The target is a DUF3006 domain-containing protein from Eubacteriales: MKNLIIDRFESGFAICEGENGEFFGIDIKEVPQSAKEGSVLTINQEGQLTLNEEETKKRTQSIKGKMDKLKNKSRK

The starting antibody Fv, numbered sequentially along each chain: VH: EVQLQESGPGLVKPSETLSLTCTVSGFSSLQYFESWVRQPPGKGLEWLGVMDGDDDPYYNSVFKSRLTISKDNSKNQVSLKLSSVTAADTAVYYCARSNGDDGRLYYWGQGTLVTVSS VL: DIVLTQSPDSLAVSLGERATINCRASESLLLDGYNLLHWFQQKPGQPPKLLIYRASRRFSGIPDRFSGSGSRTDFTLTISSLQAEDVAVYYCHQAVSYPFTFGGGTKVEIK

Here is the predicted structure of the unmutated complex.
């Protein structure tokens, strides 16, 4: 499992989606302090979760691009 | 799960406005689209509209003249108003969250039955 | 608006047998390399539950007997060995353009 996406925070856990669409909880103490809903986390070789800022930015831009396409089609 | 919860009156009189609220967690994220879907008793699913990640609403044209979807970020709420209701608007109303990547509706509220009756 | 036509409207299948549901779209659902067609299961008295997304990906917690296939306008949901708990109505749904329409549903029953 290389990348995780934070879906939400619940009852002391970050509920994350894995690369195969599976969801699981991670103790919030193991989650990087700056991470929020939509953040991409990467597991390093030591098994620690780190914020993947590059992938988080790519995901944000991809969503923005798709949303902009939907807006343009709706106007027509 | 308690993350998406619809609330509002279960009975609405004809010609009045149906008003529902969906409380959601993690509300202030570009990735979340919050949709309203309804289901008349014994019938299929009807997509009503969505609040996108830029806080812009989009509506099914069938309902557009009567429908308003709004968002209150301070209360983590998305609201639905449907004006001038008739018996045809009797349905279970769901709010549902999609991920902005592919629009999959991966998380649904329990739904609330709204009956339009005098 | 993109129209999704499901067939059959209802289907009776013996336990352990294969159930096959078709969804046909009035326009291609392929967008940026992905088929934005999703499948839902709805049991009586419950909200819909996501089964398959992007035509072929199983969602979290969905058993292996559920699979999806197809591309562009023709899509299939398959239950390889029907179980008693699979009695439900199944819907396809597109997320290519607003309004994000649903198919009419397919009721699956035990024969």
């Amino acid at each position: 499992m290389k990348n995780l996406i934070i879906d939400r925070f619940e009852s002391g856990f970050a509920i994350c989606e894995g690369e195969n669409g599976e969801f699981f909880g991670i103790d919030i103490k193991e989650v990087p302090q700056s991470a929020k809903e939509g953040s991409v986390l990467t597991i390093n070789q030591e098994g620690q979760l780190t914020l993947n800022e590059e992938e988080t930015k790519k995901r944000t831009q991809s969503i923005k691009g798709k949303m902009d396409k939907l807006k343009n089609k709706s106007r027509k | 799960e308690v993350q998406l919860q619809e609330s509002g009156p279960g009975l609405v009189k004809p010609s009045e406005t149906l008003s529902l609220t969906c409380t959601v967690s993690g509300f202030s994220s570009l990735q979340y689209f919050e949709s309203w879907v309804r289901q008349p008793p014994g019938k299929g699913l009807e997509w009503l509209g969505v609040m996108d990640g830029d806080d812009d609403p989009y509506y099914n044209s069938v309902f557009k003249s009567r429908l308003t979807i709004s968002k209150d970020n301070s209360k983590n709420q998305v609201s639905l108003k449907l004006s001038s209701v008739t018996a045809a608007d009797t349905a279970v109303y769901y709010c549902a969250r999609s991920n902005g990547d592919d629009g999959r509706l991966y998380y649904w509220g329990q739904g609330t039955l709204v009956t339009v009756s005098s | 608006d993109i129209v999704l036509t499901q067939s059959p409207d209802s289907l009776a299948v013996s336990l352990g047998e294969r159930a096959t549901i078709n969804c046909r779209a009035s326009e291609s659902l392929l967008l940026d390399g992905y088929n934005l067609l999703h499948w839902f299961q709805q049991k009586p008295g419950q909200p819909p539950k996501l089964l398959i997304y992007r035509a072929s990906r199983r969602f979290s917690g969905i058993p292996d007997r559920f699979s999806g296939s197809g591309s562009r306008t023709d899509f299939t949901l398959t239950i390889s060995s029907l179980q008693a708990e699979d009695v439900a109505v199944y819907y396809c749904h597109q997320a290519v353009s607003y309004p994000f329409t649903f198919g009419g549903g397919t009721k699956v029953e035990i024969k």

Every structure and binding outcome here is computed, not measured.

## Round 1: light Y98N

The predicted interaction of the light Y98N variant is far weaker than that of the starting design, our first template. Light Y98 rests against target L70, and asparagine probably offers that leucine too little nonpolar surface. The variant cannot be placed reliably, so its contacts are unknown.

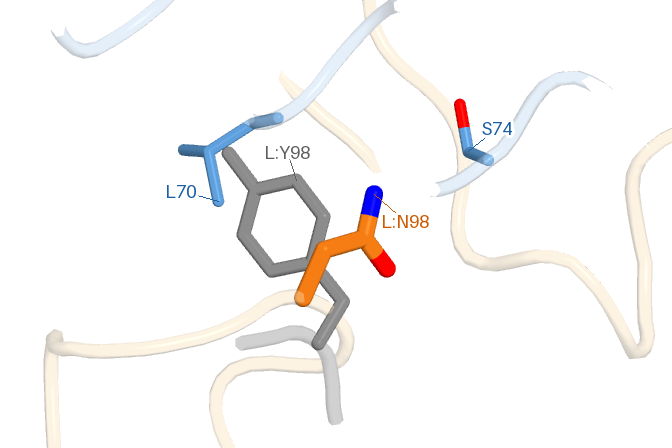
Light Y98N near target L70 and S74, with the old side chain gray, the new one orange and target residues blue. Here and below, any dashes link polar atoms that lie close in one sampled model; the description keeps to bonds found in a majority of the models.

## Round 2: heavy G53I

The modelled grip of the heavy G53I variant loosens. This CDR-H2 glycine only grazes target M67, and isoleucine finds no stable partner. Neighbouring heavy D54 stops packing against target M67 and K71, suggesting that the branched side chain disturbs the loop.

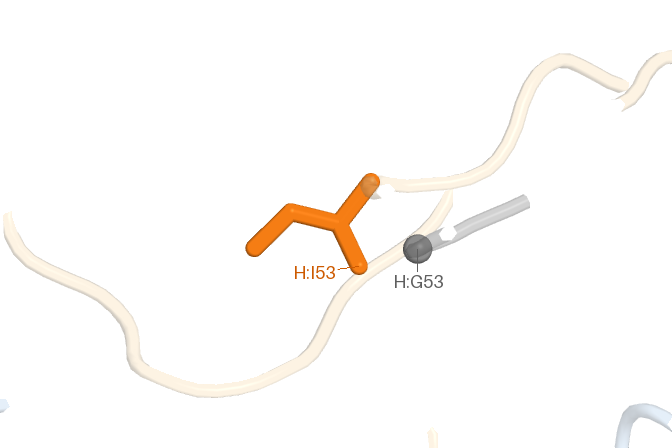
Heavy G53I, with the old binder overlaid on the new pose and no target residue close enough to draw.

## Round 3: heavy Y58R

With heavy Y58R in place, the binder is predicted to underperform the template badly. Tyrosine lies against target K71 and S74, whereas arginine keeps only K71. A positive charge is probably unwelcome beside a lysine that pairs with heavy D52, D54 and D56.

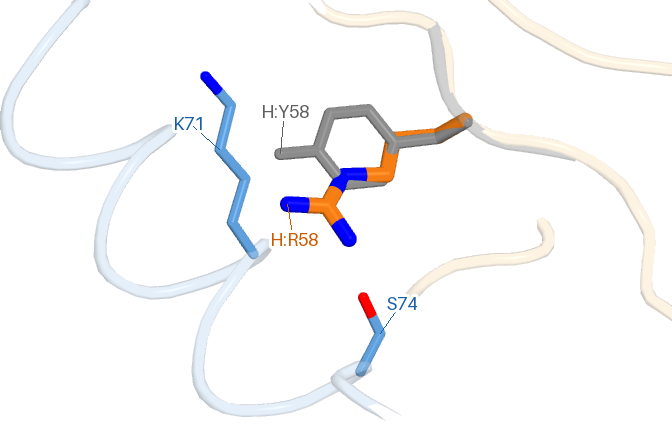
Heavy Y58R near target K71 and S74, with the old binder overlaid on the new pose.

## Round 4: heavy Q31F + D54L + D101E

Grafting heavy Q31F + D54L + D101E onto the template loosens its predicted grip. Heavy F31 trades a hydrogen bond to target R59 for broader packing, while heavy E101 keeps the salt bridge to that arginine. Heavy L54 still touches target M67 but forfeits salt bridges to K64 and K71, and heavy D52 loses its bridge too. The missing charge pairs are plausible culprits, though this round isolates no single change.

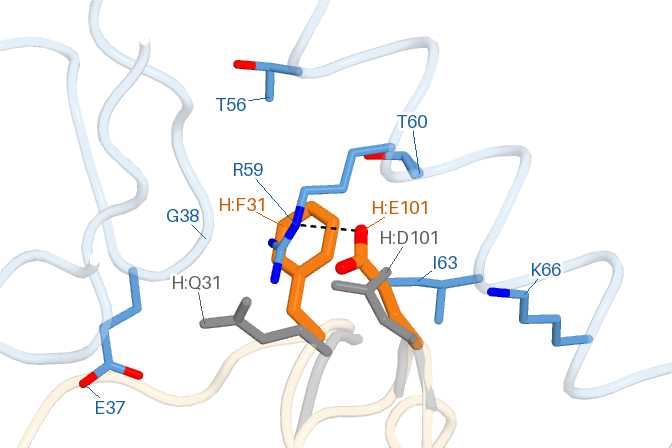
Heavy Q31F + D101E near target G38, R59, T60, I63 and K66.

## Round 5: heavy D101W

The computed interaction of the heavy D101W variant loses a great deal of strength. The CDR-H3 aspartate pairs with target R59, touches I63 and makes a backbone hydrogen bond to K66. Tryptophan yields no trustworthy pose, perhaps because it removes the charge and adds considerable bulk.

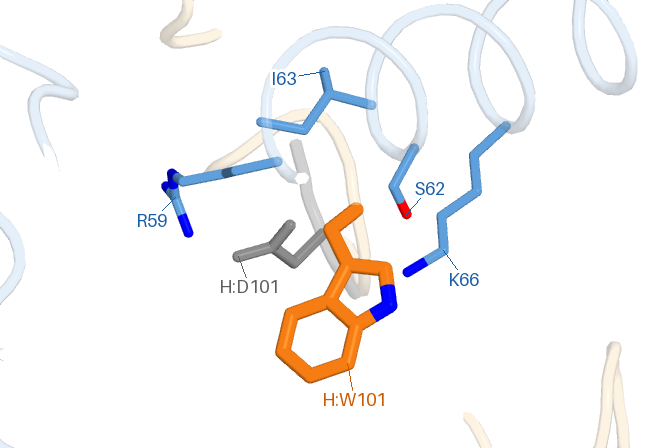
Heavy D101W overlaid on the earlier pose, near target R59, S62, I63 and K66.

## Round 6: heavy D101E

The predicted grip of the heavy D101E variant tightens, making it the new template. Glutamate preserves the contacts with target R59, I63 and K66. Elsewhere, heavy R104 gains a salt bridge to target D7, and heavy L30 leaves target M67. The extra methylene may let the same charge sit more comfortably. This also points to the other two changes as the trouble in round 4.

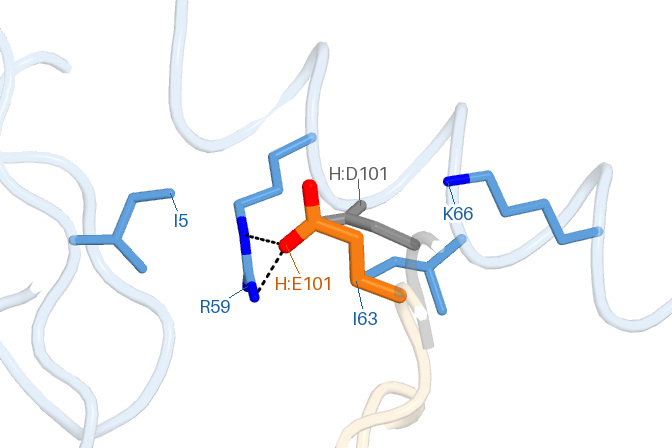
Heavy D101E near target I5, R59, I63 and K66.

## Round 7: heavy D56P

With heavy D56P in place, the binder is expected to fall far short of the template. The salt bridge to target K71 disappears, and proline makes no lasting contact. Heavy D54 also loses its hold on target K64 and M67, so a constrained backbone may compound the loss of charge.

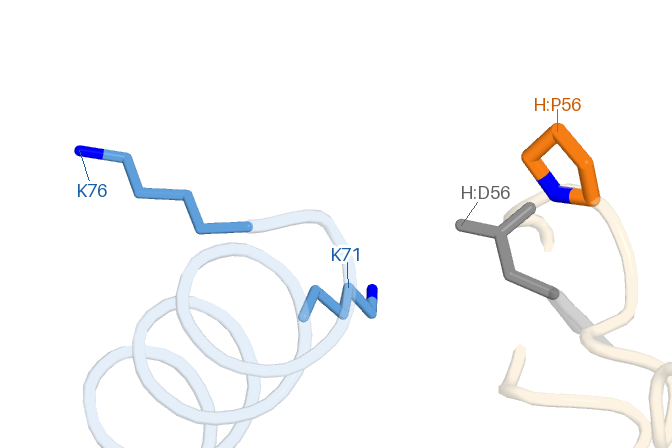
Heavy D56P near target K71 and K76.

## Round 8: heavy N99L

Putting heavy N99L into the template greatly loosens its modelled grip. The asparagine only brushes target R59, and the leucine variant has no dependable pose, so the contacts do not explain a loss this large.

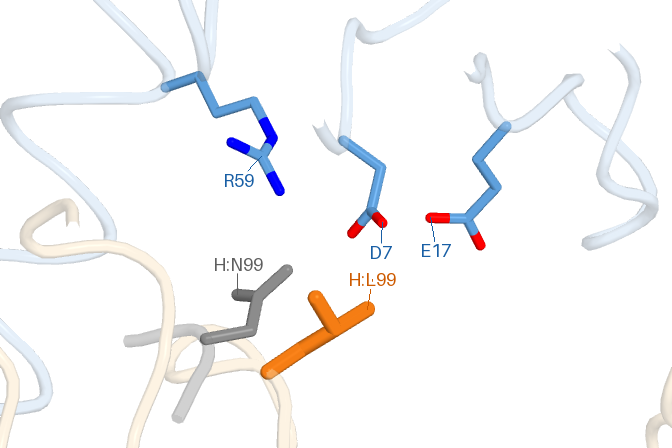
Heavy N99L near target D7, E17 and R59.

## Round 9: light F59Y

The predicted interaction of the light F59Y variant gains strength, and the change joins the template. The CDR-L2 ring stays against target F23, while tyrosine adds packing on target D7 and hydrogen bonds to D7 and R8. The hydroxyl seems to satisfy polar groups beside an existing aromatic contact. Heavy S28 and L30 also gain backbone hydrogen bonds with target E37, so the benefit may not be purely local.

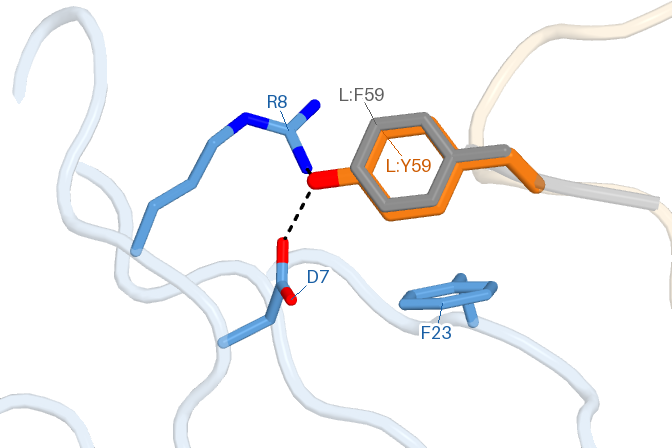
Light F59Y near target D7, R8 and F23.

## Round 10: heavy G100A

The computed grip of the heavy G100A variant loosens. Glycine lightly touches target I63 and K66, and alanine grazes only I63. That small difference explains little, but CDR-H3 may need glycine's backbone freedom next to heavy E101.

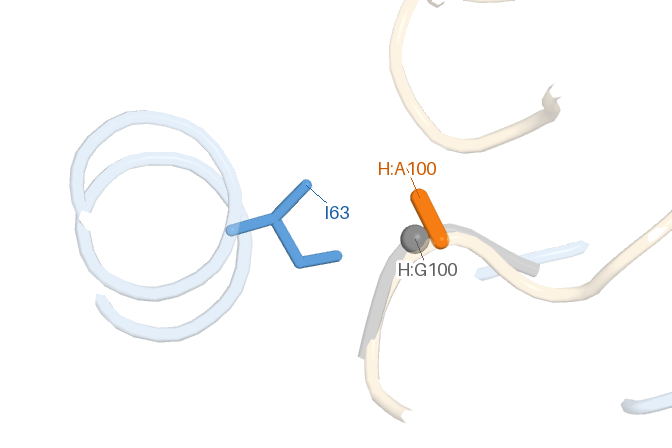
Heavy G100A near target I63.

## Round 11: light V96S

With light V96S in place, the binder is predicted to roughly match the template, which stays as it is. Valine skims target L70 and K73, whereas serine hydrogen-bonds to K73 through both backbone and side chain. Losses elsewhere, including the backbone bond from heavy E101 to target K66, may cancel that gain.

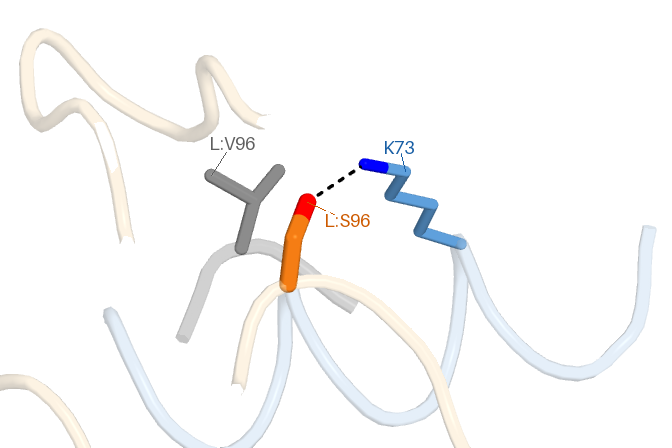
Light V96S near target K73.

## Round 12: heavy L30N + heavy F33A + light V96S

Grafting heavy L30N + heavy F33A + light V96S onto the template improves its predicted grip, and all three are carried forward. Heavy position 30 gives up target K36, E37 and G38 for a glancing contact with M67, while heavy A33 loses the phenylalanine's packing on that methionine.

On the light side, S96 again bonds to target K73, light L31 settles against target L70 and K73, and light D32 gains a backbone hydrogen bond to target K66. Since serine alone makes little difference, the heavy changes probably matter, perhaps by letting the light chain seat better. Their separate effects are unknown.

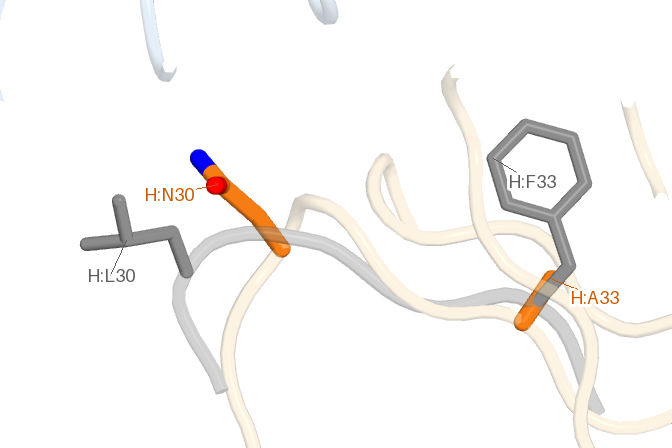
Heavy L30N + F33A, with the old binder overlaid on the new pose and no target residue near enough to show.

## Round 13: heavy D54R + heavy D56N + light S60I

The modelled interaction of the heavy D54R + heavy D56N + light S60I variant weakens sharply. Heavy R54 pairs with target D68, removing a close approach between like charges, but the bridge to target K64 and those from CDR-H2 to K71 vanish. Light I60 keeps target F23 and swaps a hydrogen bond to R8 for packing on I15. Dismantling the acidic cluster probably costs more than the new pair returns, although the light change may contribute.

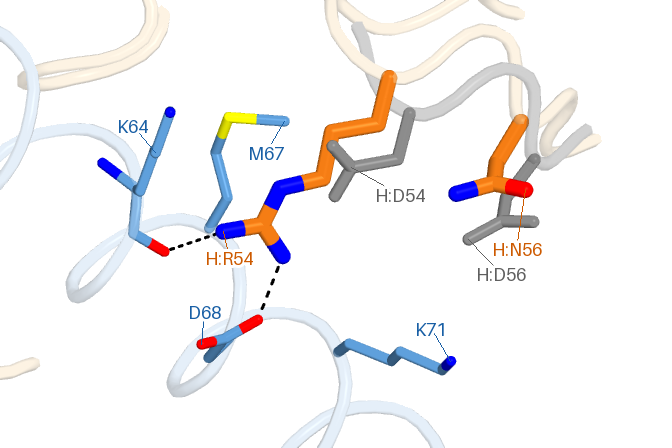
Heavy D54R + D56N near target K64, M67, D68 and K71.

## Round 14: light Y98W

The predicted grip of the light Y98W variant loosens greatly. Tryptophan keeps the packing on target L70 and S74 and reaches K71, but loses the backbone hydrogen bond to S74. Heavy D54 no longer bridges to target K71, and light L31 and D32 each shed contact. The larger ring may be displacing its neighbours.

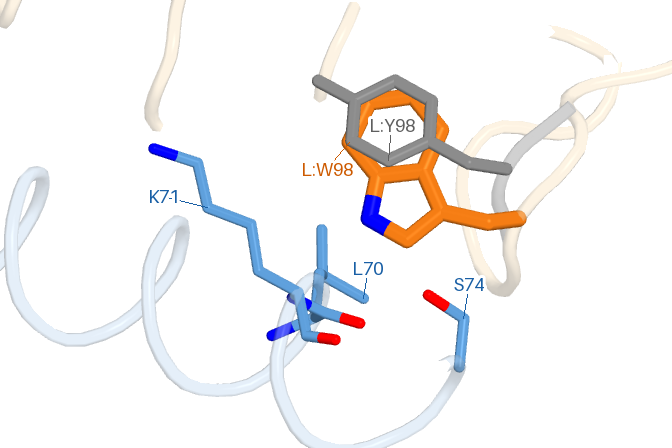
Light Y98W near target L70, K71 and S74.

## Round 15: light R57N + A95I + Y98I

With light R57N + A95I + Y98I in place, the binder is predicted to trail the template by a wide margin. In the template, light R57 pairs with target E17, light A95 grazes target L70, and light Y98 lies against target L70 and S74. No reliable pose emerges, and the lost charge, added bulk and missing ring could each be responsible.

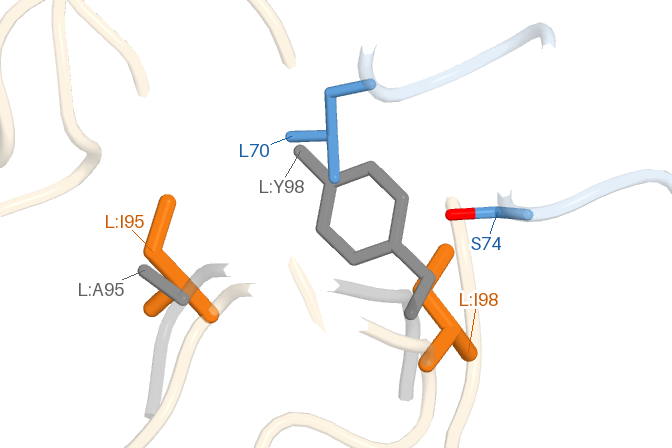
Light A95I + Y98I overlaid on the earlier pose, near target L70 and S74.

## Round 16: heavy N99Y

Adding heavy N99Y leaves the template's predicted grip about unchanged, so it is not kept. Asparagine has no steady partner here, while tyrosine hydrogen-bonds to target R59 and touches I63. Heavy R97 and Y106 lose their polar contacts with target E37, possibly offsetting this. Bulk alone seems unlikely to explain leucine's result in round 8. The position may prefer a polar group, though the templates differ.

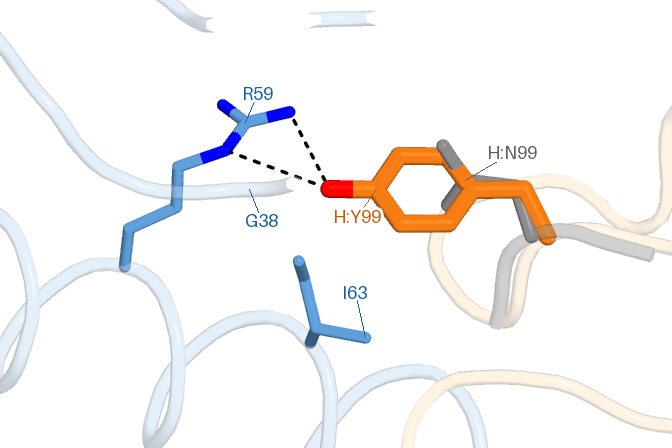
Heavy N99Y near target G38, R59 and I63.

## The final design

The best design carries heavy L30N + F33A + D101E and light F59Y + V96S, and is predicted to bind far better than the start, with a confidently modelled interface.

Its sequence: VH: EVQLQESGPGLVKPSETLSLTCTVSGFSSNQYAESWVRQPPGKGLEWLGVMDGDDDPYYNSVFKSRLTISKDNSKNQVSLKLSSVTAADTAVYYCARSNGEDGRLYYWGQGTLVTVSS VL: DIVLTQSPDSLAVSLGERATINCRASESLLLDGYNLLHWFQQKPGQPPKLLIYRASRRYSGIPDRFSGSGSRTDFTLTISSLQAEDVAVYYCHQASSYPFTFGGGTKVEIK

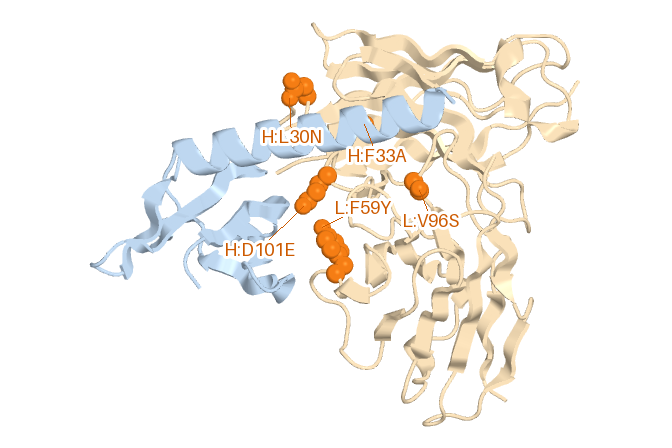
The final complex, with the target pale blue, the binder pale orange and side chains that differ from the start as orange spheres.

## What this target wants

The predictions favor acids facing the target's basic helix: heavy D52, D54 and D56 around target K71 and K64, heavy E101 at target R59, and light D32 at target K66 and K69. Target L70 takes nonpolar cover from light L31, Y98 and F100, with tyrosine preferred to both asparagine and tryptophan at light 98.

Away from the helix, the modelled charge pattern reverses: heavy R104 and light R57 meet target E17, and heavy R97 meets target E37. Light 59 does best with a ring for target F23 and a hydroxyl for target D7 and R8.

The predictions argue against stripping acids from CDR-H2 or adding arginine there, enlarging heavy G53 or G100, and placing leucine at heavy 99 or tryptophan at heavy 101. They favor modest changes that preserve the charge pairs, each judged across the whole interface, because a new local contact often comes with a loss elsewhere.